Changes to a minibinder against a Paenibacillus YopX domain-containing protein

Target sequence: MSVSHDSRKGDKIYVIEGFIAKPYFDEEDNFDIMASTRLDVGDSVEYIDWYDKYVGDNLYKNIQYKHHITGEILGAVETYFVTEEVWNGLLDYFKNSDA

Starting binder sequence (94 residues): HNYPLAHAGSEEGRKDVVREDLSYTEKALRALEKIIREKGASPASRAELERLRRLFESYRRQFEGGASAEEIFYRLEILYLKINDAYLRVKAAQ

Modelled complex:
């Protein structure tokens, strides 16, 4: 149940591991660094699309997303995110395991 | 605590992640230099750019000289935030 497989443009997706967000468009001279921000576990962002990117010989699936509050377009490896369904399932699991 | 490094799965993969981070950081420095040039430079802004550039080159040399991928990754992430802060200050200036 990966974000790249299950998500549609506009879907809310959730951060599962904290990271420093970086701009999506890093290949252009007009690269806008002001999009950088810290995202923490449980933050939600708006899914736009997915894309492949090689880092060395390894192919990574990346998520293009929009920051819900700032509107900035960002990119990060898909493993930082889960779908809303998966996130809600994790919340239910942890609530029930405290009993 | 290096989620991208842990996800890389191998030492070569971790090094590739650092190389990617070096590329992003270099682009951030170029963006900062560009906005300083376009908005007119204060001495403080130019001094900060020079300081950040020297740190970047030092981290690049350390990585190329065999410093651990984890150590360089952390330093680059901090450097990237400092570049971002400098950029935002120049952009906000009137």
């Amino acid at each position: 149940m990966s974000v790249s497989h299950d998500s549609r443009k506009g879907d809310k997706i959730y951060v599962i591991e904290g990271f420093i967000a970086k701009p999506y468009f890093d290949e252009e001279d007009n690269f806008d660094i002001m999009a950088s921000t810290r995202l923490d576990v449980g933050d939600s962002v708006e899914y736009i699309d997915w894309y492949d990117k090689y880092v060395g010989d390894n192919l990574y699936k990346n998520i293009q997303y929009k920051h819900h509050i700032t509107g900035e377009i960002l990119g990060a490896v898909e493993t930082y995110f889960v779908t809303e369904e998966v996130w809600n399932g994790l919340l239910d699991y942890f609530k029930n395991s405290d009993a | 605590h290096n989620y991208p490094l842990a996800h890389a799965g191998s030492e070569e993969g971790r090094k590739d992640v650092v190389r990617e981070d070096l590329s992003y950081t270099e682009k951030a420095l170029r963006a900062l230099e560009k906005i300083i040039r376009e908005k007119g430079a204060s001495p403080a802004s130019r001094a900060e750019l020079e300081r950040l550039r020297r740190l970047f080159e030092s981290y690049r040399r350390q990585f190329e000289g065999g410093a651990s991928a984890e150590e360089i990754f952390y330093r680059l992430e901090i450097l990237y935030l400092k570049i971002n802060d400098a950029y935002l200050r120049v952009k906000a200036a009137q």

The starting binder met the YopX domain-containing protein with its N-terminal loop and helices 1 and 3. The loop lay against target Thr79 and Tyr80. Helix 1 ran from target Val55 past Lys53 and Lys22 to Phe31, while helix 3 covered target Ile20, Ile33, Met34 and Ser36. The site thus mixed exposed hydrophobic side chains with charged ones.

All structures and effects on binding below came from computation, not experiment. Each design was made from and compared with the reference, the best design up to that point.

1. A31Q ranked higher than the starting design and became the reference. In binder helix 1, Ala31 had only grazed target Phe31. The longer glutamine lay against target Phe31, Asp32 and Ile33 and hydrogen-bonded to the backbone of Phe31 and Ile33. Its amide probably helped by pairing with exposed backbone groups of this loop, though binder His1 also gained hydrogen bonds to target Ile20 and Tyr80.

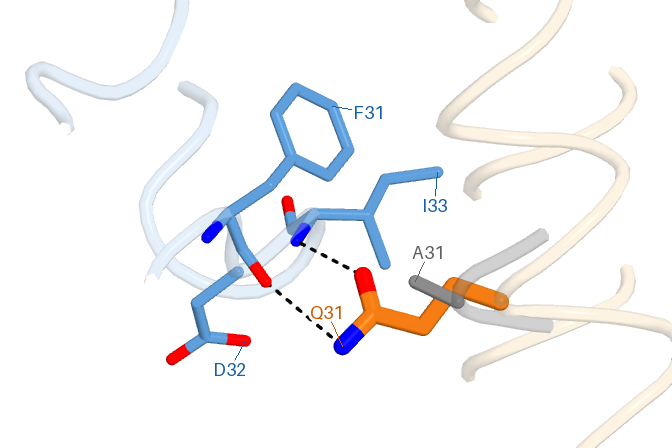
A31Q, with the old side chain in gray, the new one in orange, and target Phe31, Asp32 and Ile33 in blue. Dashes in these pictures mark polar contacts in a single prediction; some don't hold up in repeat predictions, and the text doesn't count them.

2. N2L/Y3L/D16E/K27R ranked far lower. In the binder's loop, Asn2 had hydrogen-bonded to the backbone of target Lys22 and Gly75, and Tyr3 to target Asn62. Leucine side chains cannot make such bonds. That may have mattered, but the design could not be placed reliably, and the two helix 1 changes could also have contributed.

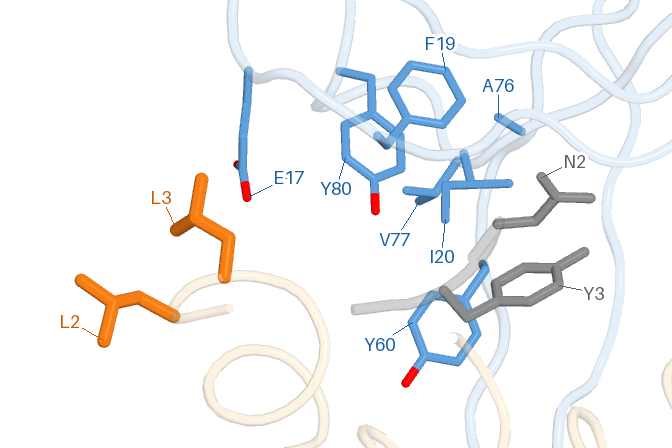
N2L/Y3L overlaid on the reference pose, near target Phe19, Ile20, Tyr60 and Val77.

3. K27R/Q31H/Y80K/L81F was predicted to be very harmful. It replaced binder Gln31 along with Tyr80 of helix 3, which had rested on target Lys22 and Phe31 and hydrogen-bonded to Ser36. A lysine there might have been repelled by target Lys22, but with four changes and no dependable pose, the cause stayed open.

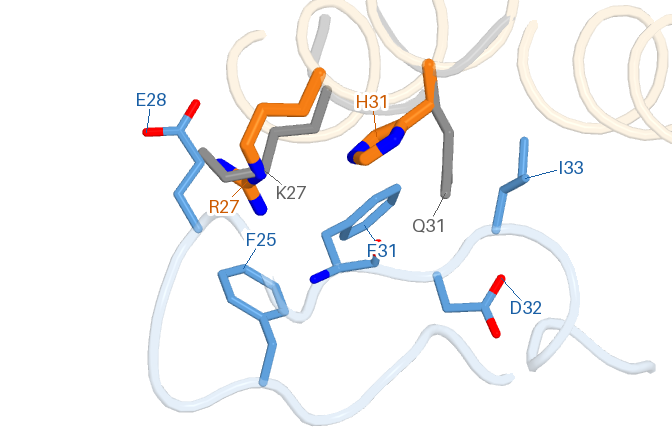
K27R/Q31H overlaid on the reference pose, near target Phe25, Glu28, Phe31 and Ile33.

4. I83V/L88F ranked lower. In helix 3, binder Ile83 had contacted target Ile33, and binder Leu88 target Met34. Both replacements were hydrophobic, one smaller and one larger, which suggested that shape mattered here too. The new pose was too uncertain to confirm this.

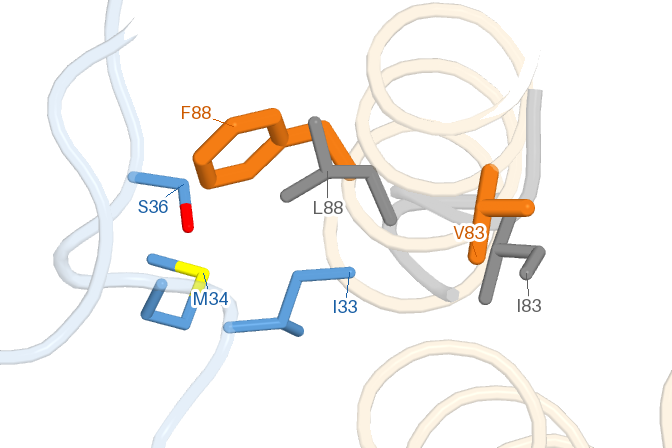
I83V/L88F beside target Ile33, Met34 and Ser36.

5. D16I/E77D ranked far below the reference. Binder Asp16 had sat against target Val55 and Gly56, and binder Glu77, in helix 3, had formed a salt bridge with target Lys22. The shorter aspartate may have fallen short of the lysine, or the branched isoleucine may have fitted poorly. No reliable pose emerged.

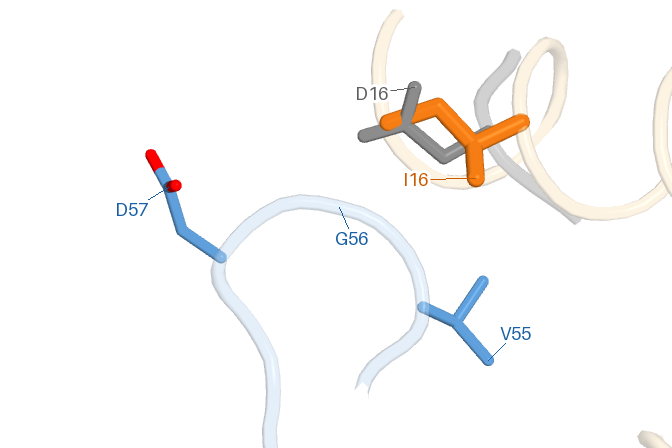
D16I beside target Val55, Gly56 and Asp57.

6. Y80L/Y87E was predicted to be strongly harmful. Helix 3 lost two aromatic rings, and its placement became uncertain. Leucine could not reproduce the hydrogen bond from binder Tyr80 to target Ser36, while glutamate put a charge where binder Tyr87 had covered target Ile33 and Met34. Either could explain the drop.

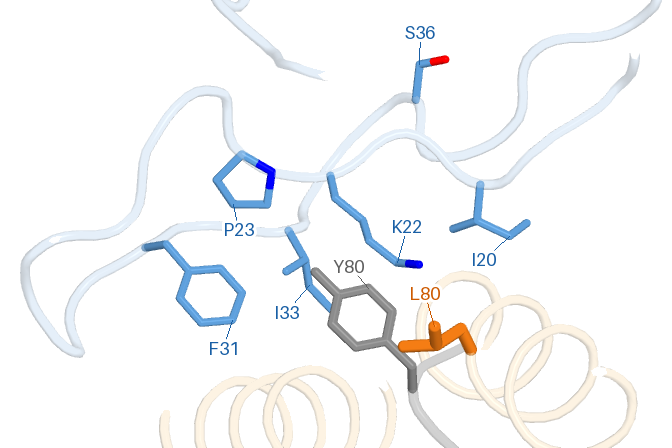
Y80L among target Lys22, Phe31, Ile33 and Ser36.

7. E12Q/K27I ranked higher, and both changes were carried forward. Binder position 12 had no lasting target contact before or after. Further along helix 1, Ile27 touched the same target residues as the lysine had: Phe25, Glu28 and Phe31. A hydrophobic side chain plausibly suited the two rings better, although the changes were not separated. Binder Glu77 also traded its salt bridge for contact with target Ile20.

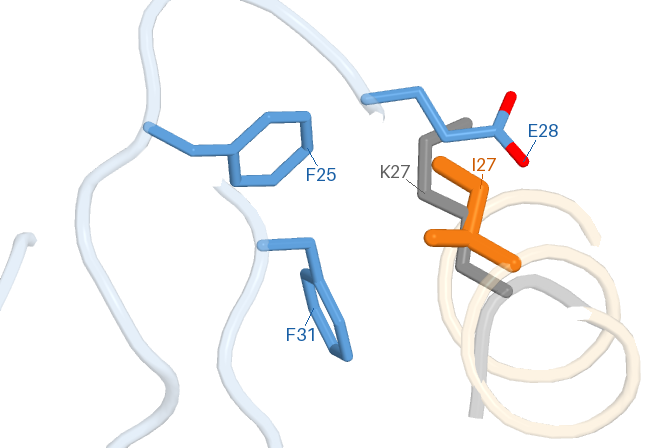
K27I beside target Phe25, Glu28 and Phe31.

8. D16E/I27V/Y80R/L88H ranked far lower. Arginine replaced binder Tyr80 next to the positive target Lys22, and the more polar histidine replaced binder Leu88 next to target Met34. Both looked unfavorable, but without a trustworthy pose their effects could not be told from those of the milder helix 1 changes.

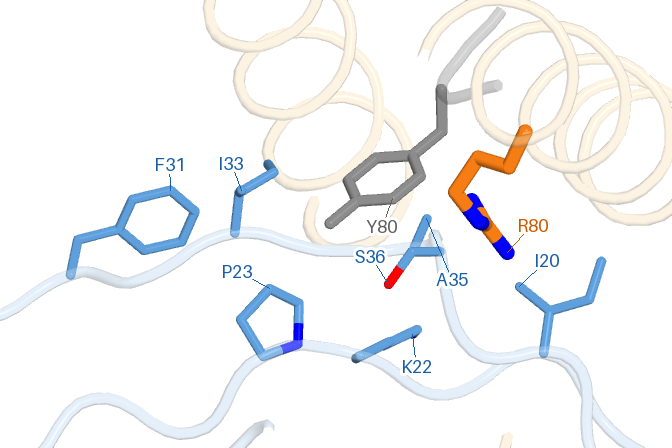
Y80R among target Ile20, Lys22, Phe31, Ile33 and Ser36.

9. Y80Q alone was predicted to be very harmful. Binder Tyr80 had nestled among target Lys22, Phe31, Ile33 and Ser36, hydrogen-bonding to the serine. Glutamine can also form hydrogen bonds, yet this design found no convincing pose. The ring's broad surface and reach were probably needed.

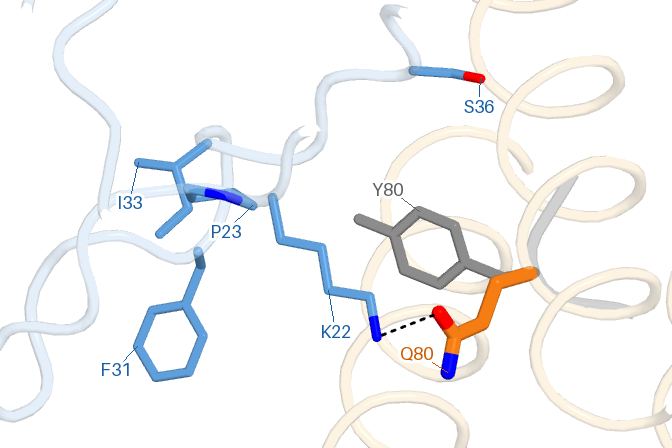
Y80Q among target Lys22, Pro23, Phe31, Ile33 and Ser36.

10. I27K/Q31A, which restored two starting residues, ranked far lower. Binder Lys27 kept contact with target Phe31 but not Phe25 or Glu28. Binder Ala31 touched only target Ile33, without the backbone hydrogen bonds, and binder Tyr80 came away from target Phe31 and Ile33. Together, the reversions appeared to loosen the modelled hold on this target loop.

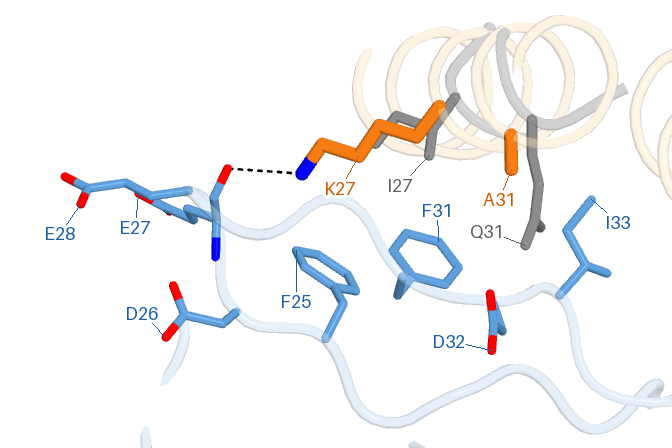
I27K/Q31A beside target Phe25, Glu28, Phe31 and Ile33.

11. E20W/Y80P ranked far beneath the reference. Tryptophan removed the charge with which binder Glu20 had paired with target Lys53. Proline removed the ring of binder Tyr80 and probably strained helix 3, since it lacks a backbone amide hydrogen. The complex could not be modelled with confidence.

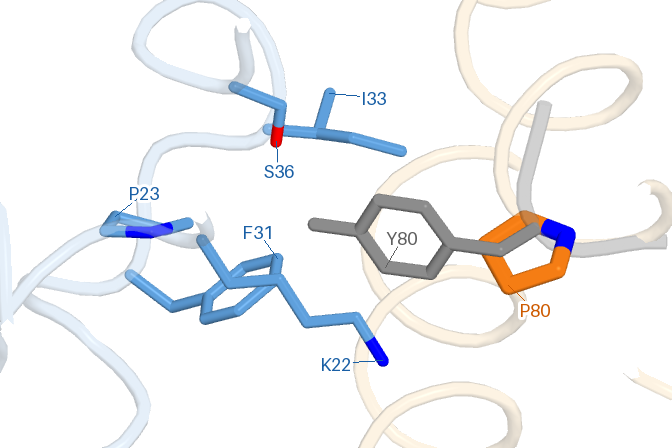
Y80P overlaid on the reference pose, near target Lys22, Phe31, Ile33 and Ser36.

12. E77L was predicted to be highly harmful. In the reference, binder Glu77 only rested against target Ile20, seemingly a suitable neighbor for leucine, so the contacts did not explain the result. The new pose was unreliable. A negative charge near target Lys22 may have mattered even without a steady salt bridge.

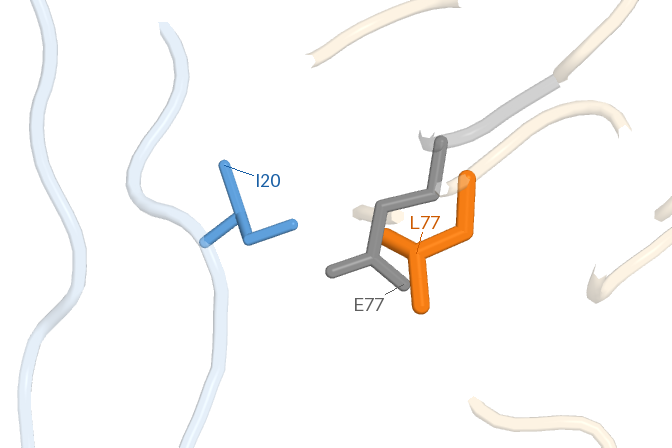
E77L beside target Ile20.

13. N2L/N84L ranked higher and became the reference. Binder Leu84, in helix 3, kept the asparagine's contact with target Ile33, probably as a better hydrophobic match. Binder Leu2 lost the asparagine's contacts with target Gly75, Ala76 and Val77 and made no steady new ones. The pose shifted, bringing binder Asp16 onto target Tyr60 and letting binder Glu20 hydrogen-bond to target Asn62 and the Val77 backbone. Neither change could be credited alone.

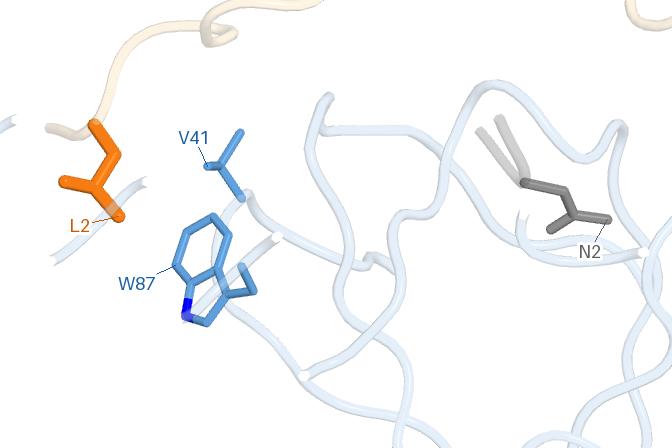
N2L, with the earlier binder overlaid on the new pose, near target Val41 and Trp87.

14. Y24F/A28F ranked far lower. In helix 1, binder Tyr24 had hydrogen-bonded to target Lys53 and the Gly75 backbone, which phenylalanine cannot do. Binder Ala28 had just brushed target Ile33, and a ring there may have crowded the interface. No dependable pose distinguished these explanations.

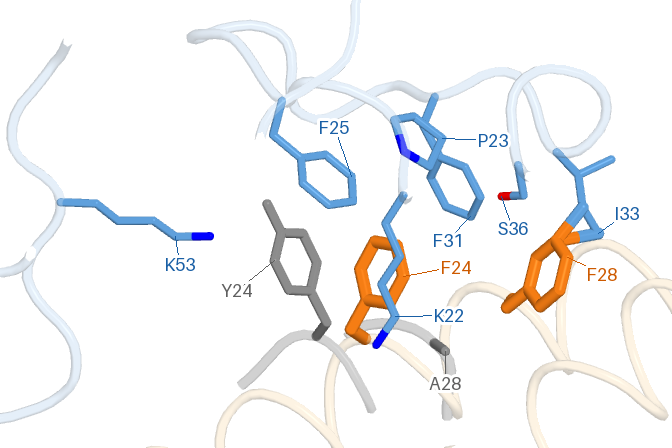
Y24F/A28F among target Lys22, Phe25, Phe31, Ile33 and Lys53.

15. L2N/Y3F/G13Q/Q31A was predicted to be helpful and was kept as the reference. Binder Tyr3 had lacked steady contacts in the shifted pose, whereas Phe3 settled against target Trp87, Leu90 and Phe94, a helical patch suited to a nonpolar ring. Binder Asn2 only grazed that patch. Binder Gln13 reached target Tyr60, which the glycine had not. Binder Ala31 gave up the hydrogen bond to the target Phe31 backbone, so glutamine was dispensable in this combination. The added packing probably outweighed any loss.

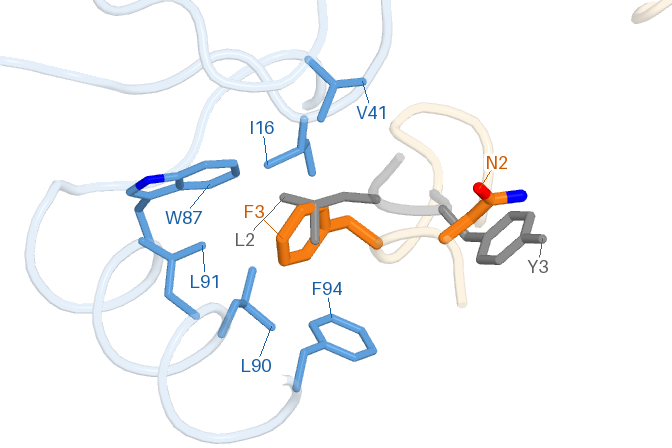
L2N/Y3F, with the earlier binder overlaid on the new pose, near target Trp87, Leu90 and Phe94.

16. A6T/Q13F/Y24S/L84A ranked lower. Binder Thr6 lost the backbone hydrogen bonds that alanine had made to target Glu17 and Thr79. Binder Ser24 kept target Lys22 but lost Phe25 and Lys53, and binder Ala84 offered target Ile33 a smaller surface. Binder Phe13 spread over target Tyr60, Val77 and Thr79, but apparently did not offset these losses.

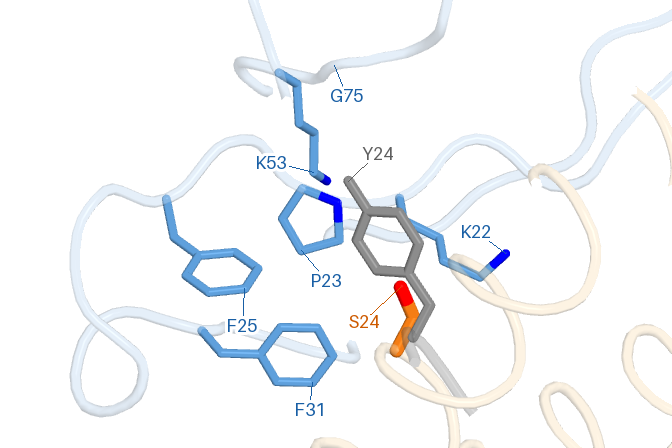
Y24S among target Lys22, Phe25, Phe31 and Lys53.

Design 15 was the best overall. It carried Y3F/E12Q/G13Q/K27I/N84L, ranked far higher than the start, and had a confidently predicted interface.

Final binder sequence: HNFPLAHAGSEQQRKDVVREDLSYTEIALRALEKIIREKGASPASRAELERLRRLFESYRRQFEGGASAEEIFYRLEILYLKILDAYLRVKAAQ

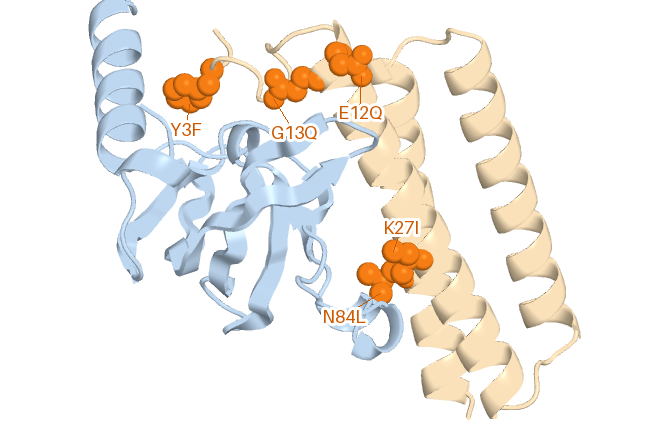
The final complex, with the target in pale blue, the binder in pale orange, and side chains that differ from the start as orange spheres.

The predictions favored a binder that covered the target's hydrophobic patches. The clearest need was tyrosine at binder position 80, lying among target Ile20, Lys22, Phe31 and Ile33 and hydrogen-bonding to Ser36. Around it, binder Ile27 met target Phe25 and Phe31, and binder Leu84, Tyr87 and Leu88 covered target Ile33 and Met34. Binder Phe3 reached a separate patch at target Trp87, Leu90 and Phe94. Support for binder Phe3, Ile27 and Leu84 came only from combined changes.

The favored polar contacts paired acidic binder residues with target lysines: Glu20 with Lys53, and Asp21 and Glu77 with Lys22. Binder Tyr24, Asp16 and the Ala6 backbone added hydrogen bonds, while Gln31 helped early but was not essential. The predictions argued most directly against glutamine at binder position 80 and leucine at 77. Less certainly, they disfavored any other replacement of binder Tyr80 or Glu77, the loss of Asp16, Tyr24 or Leu88, and a charge facing target Ile33 and Met34.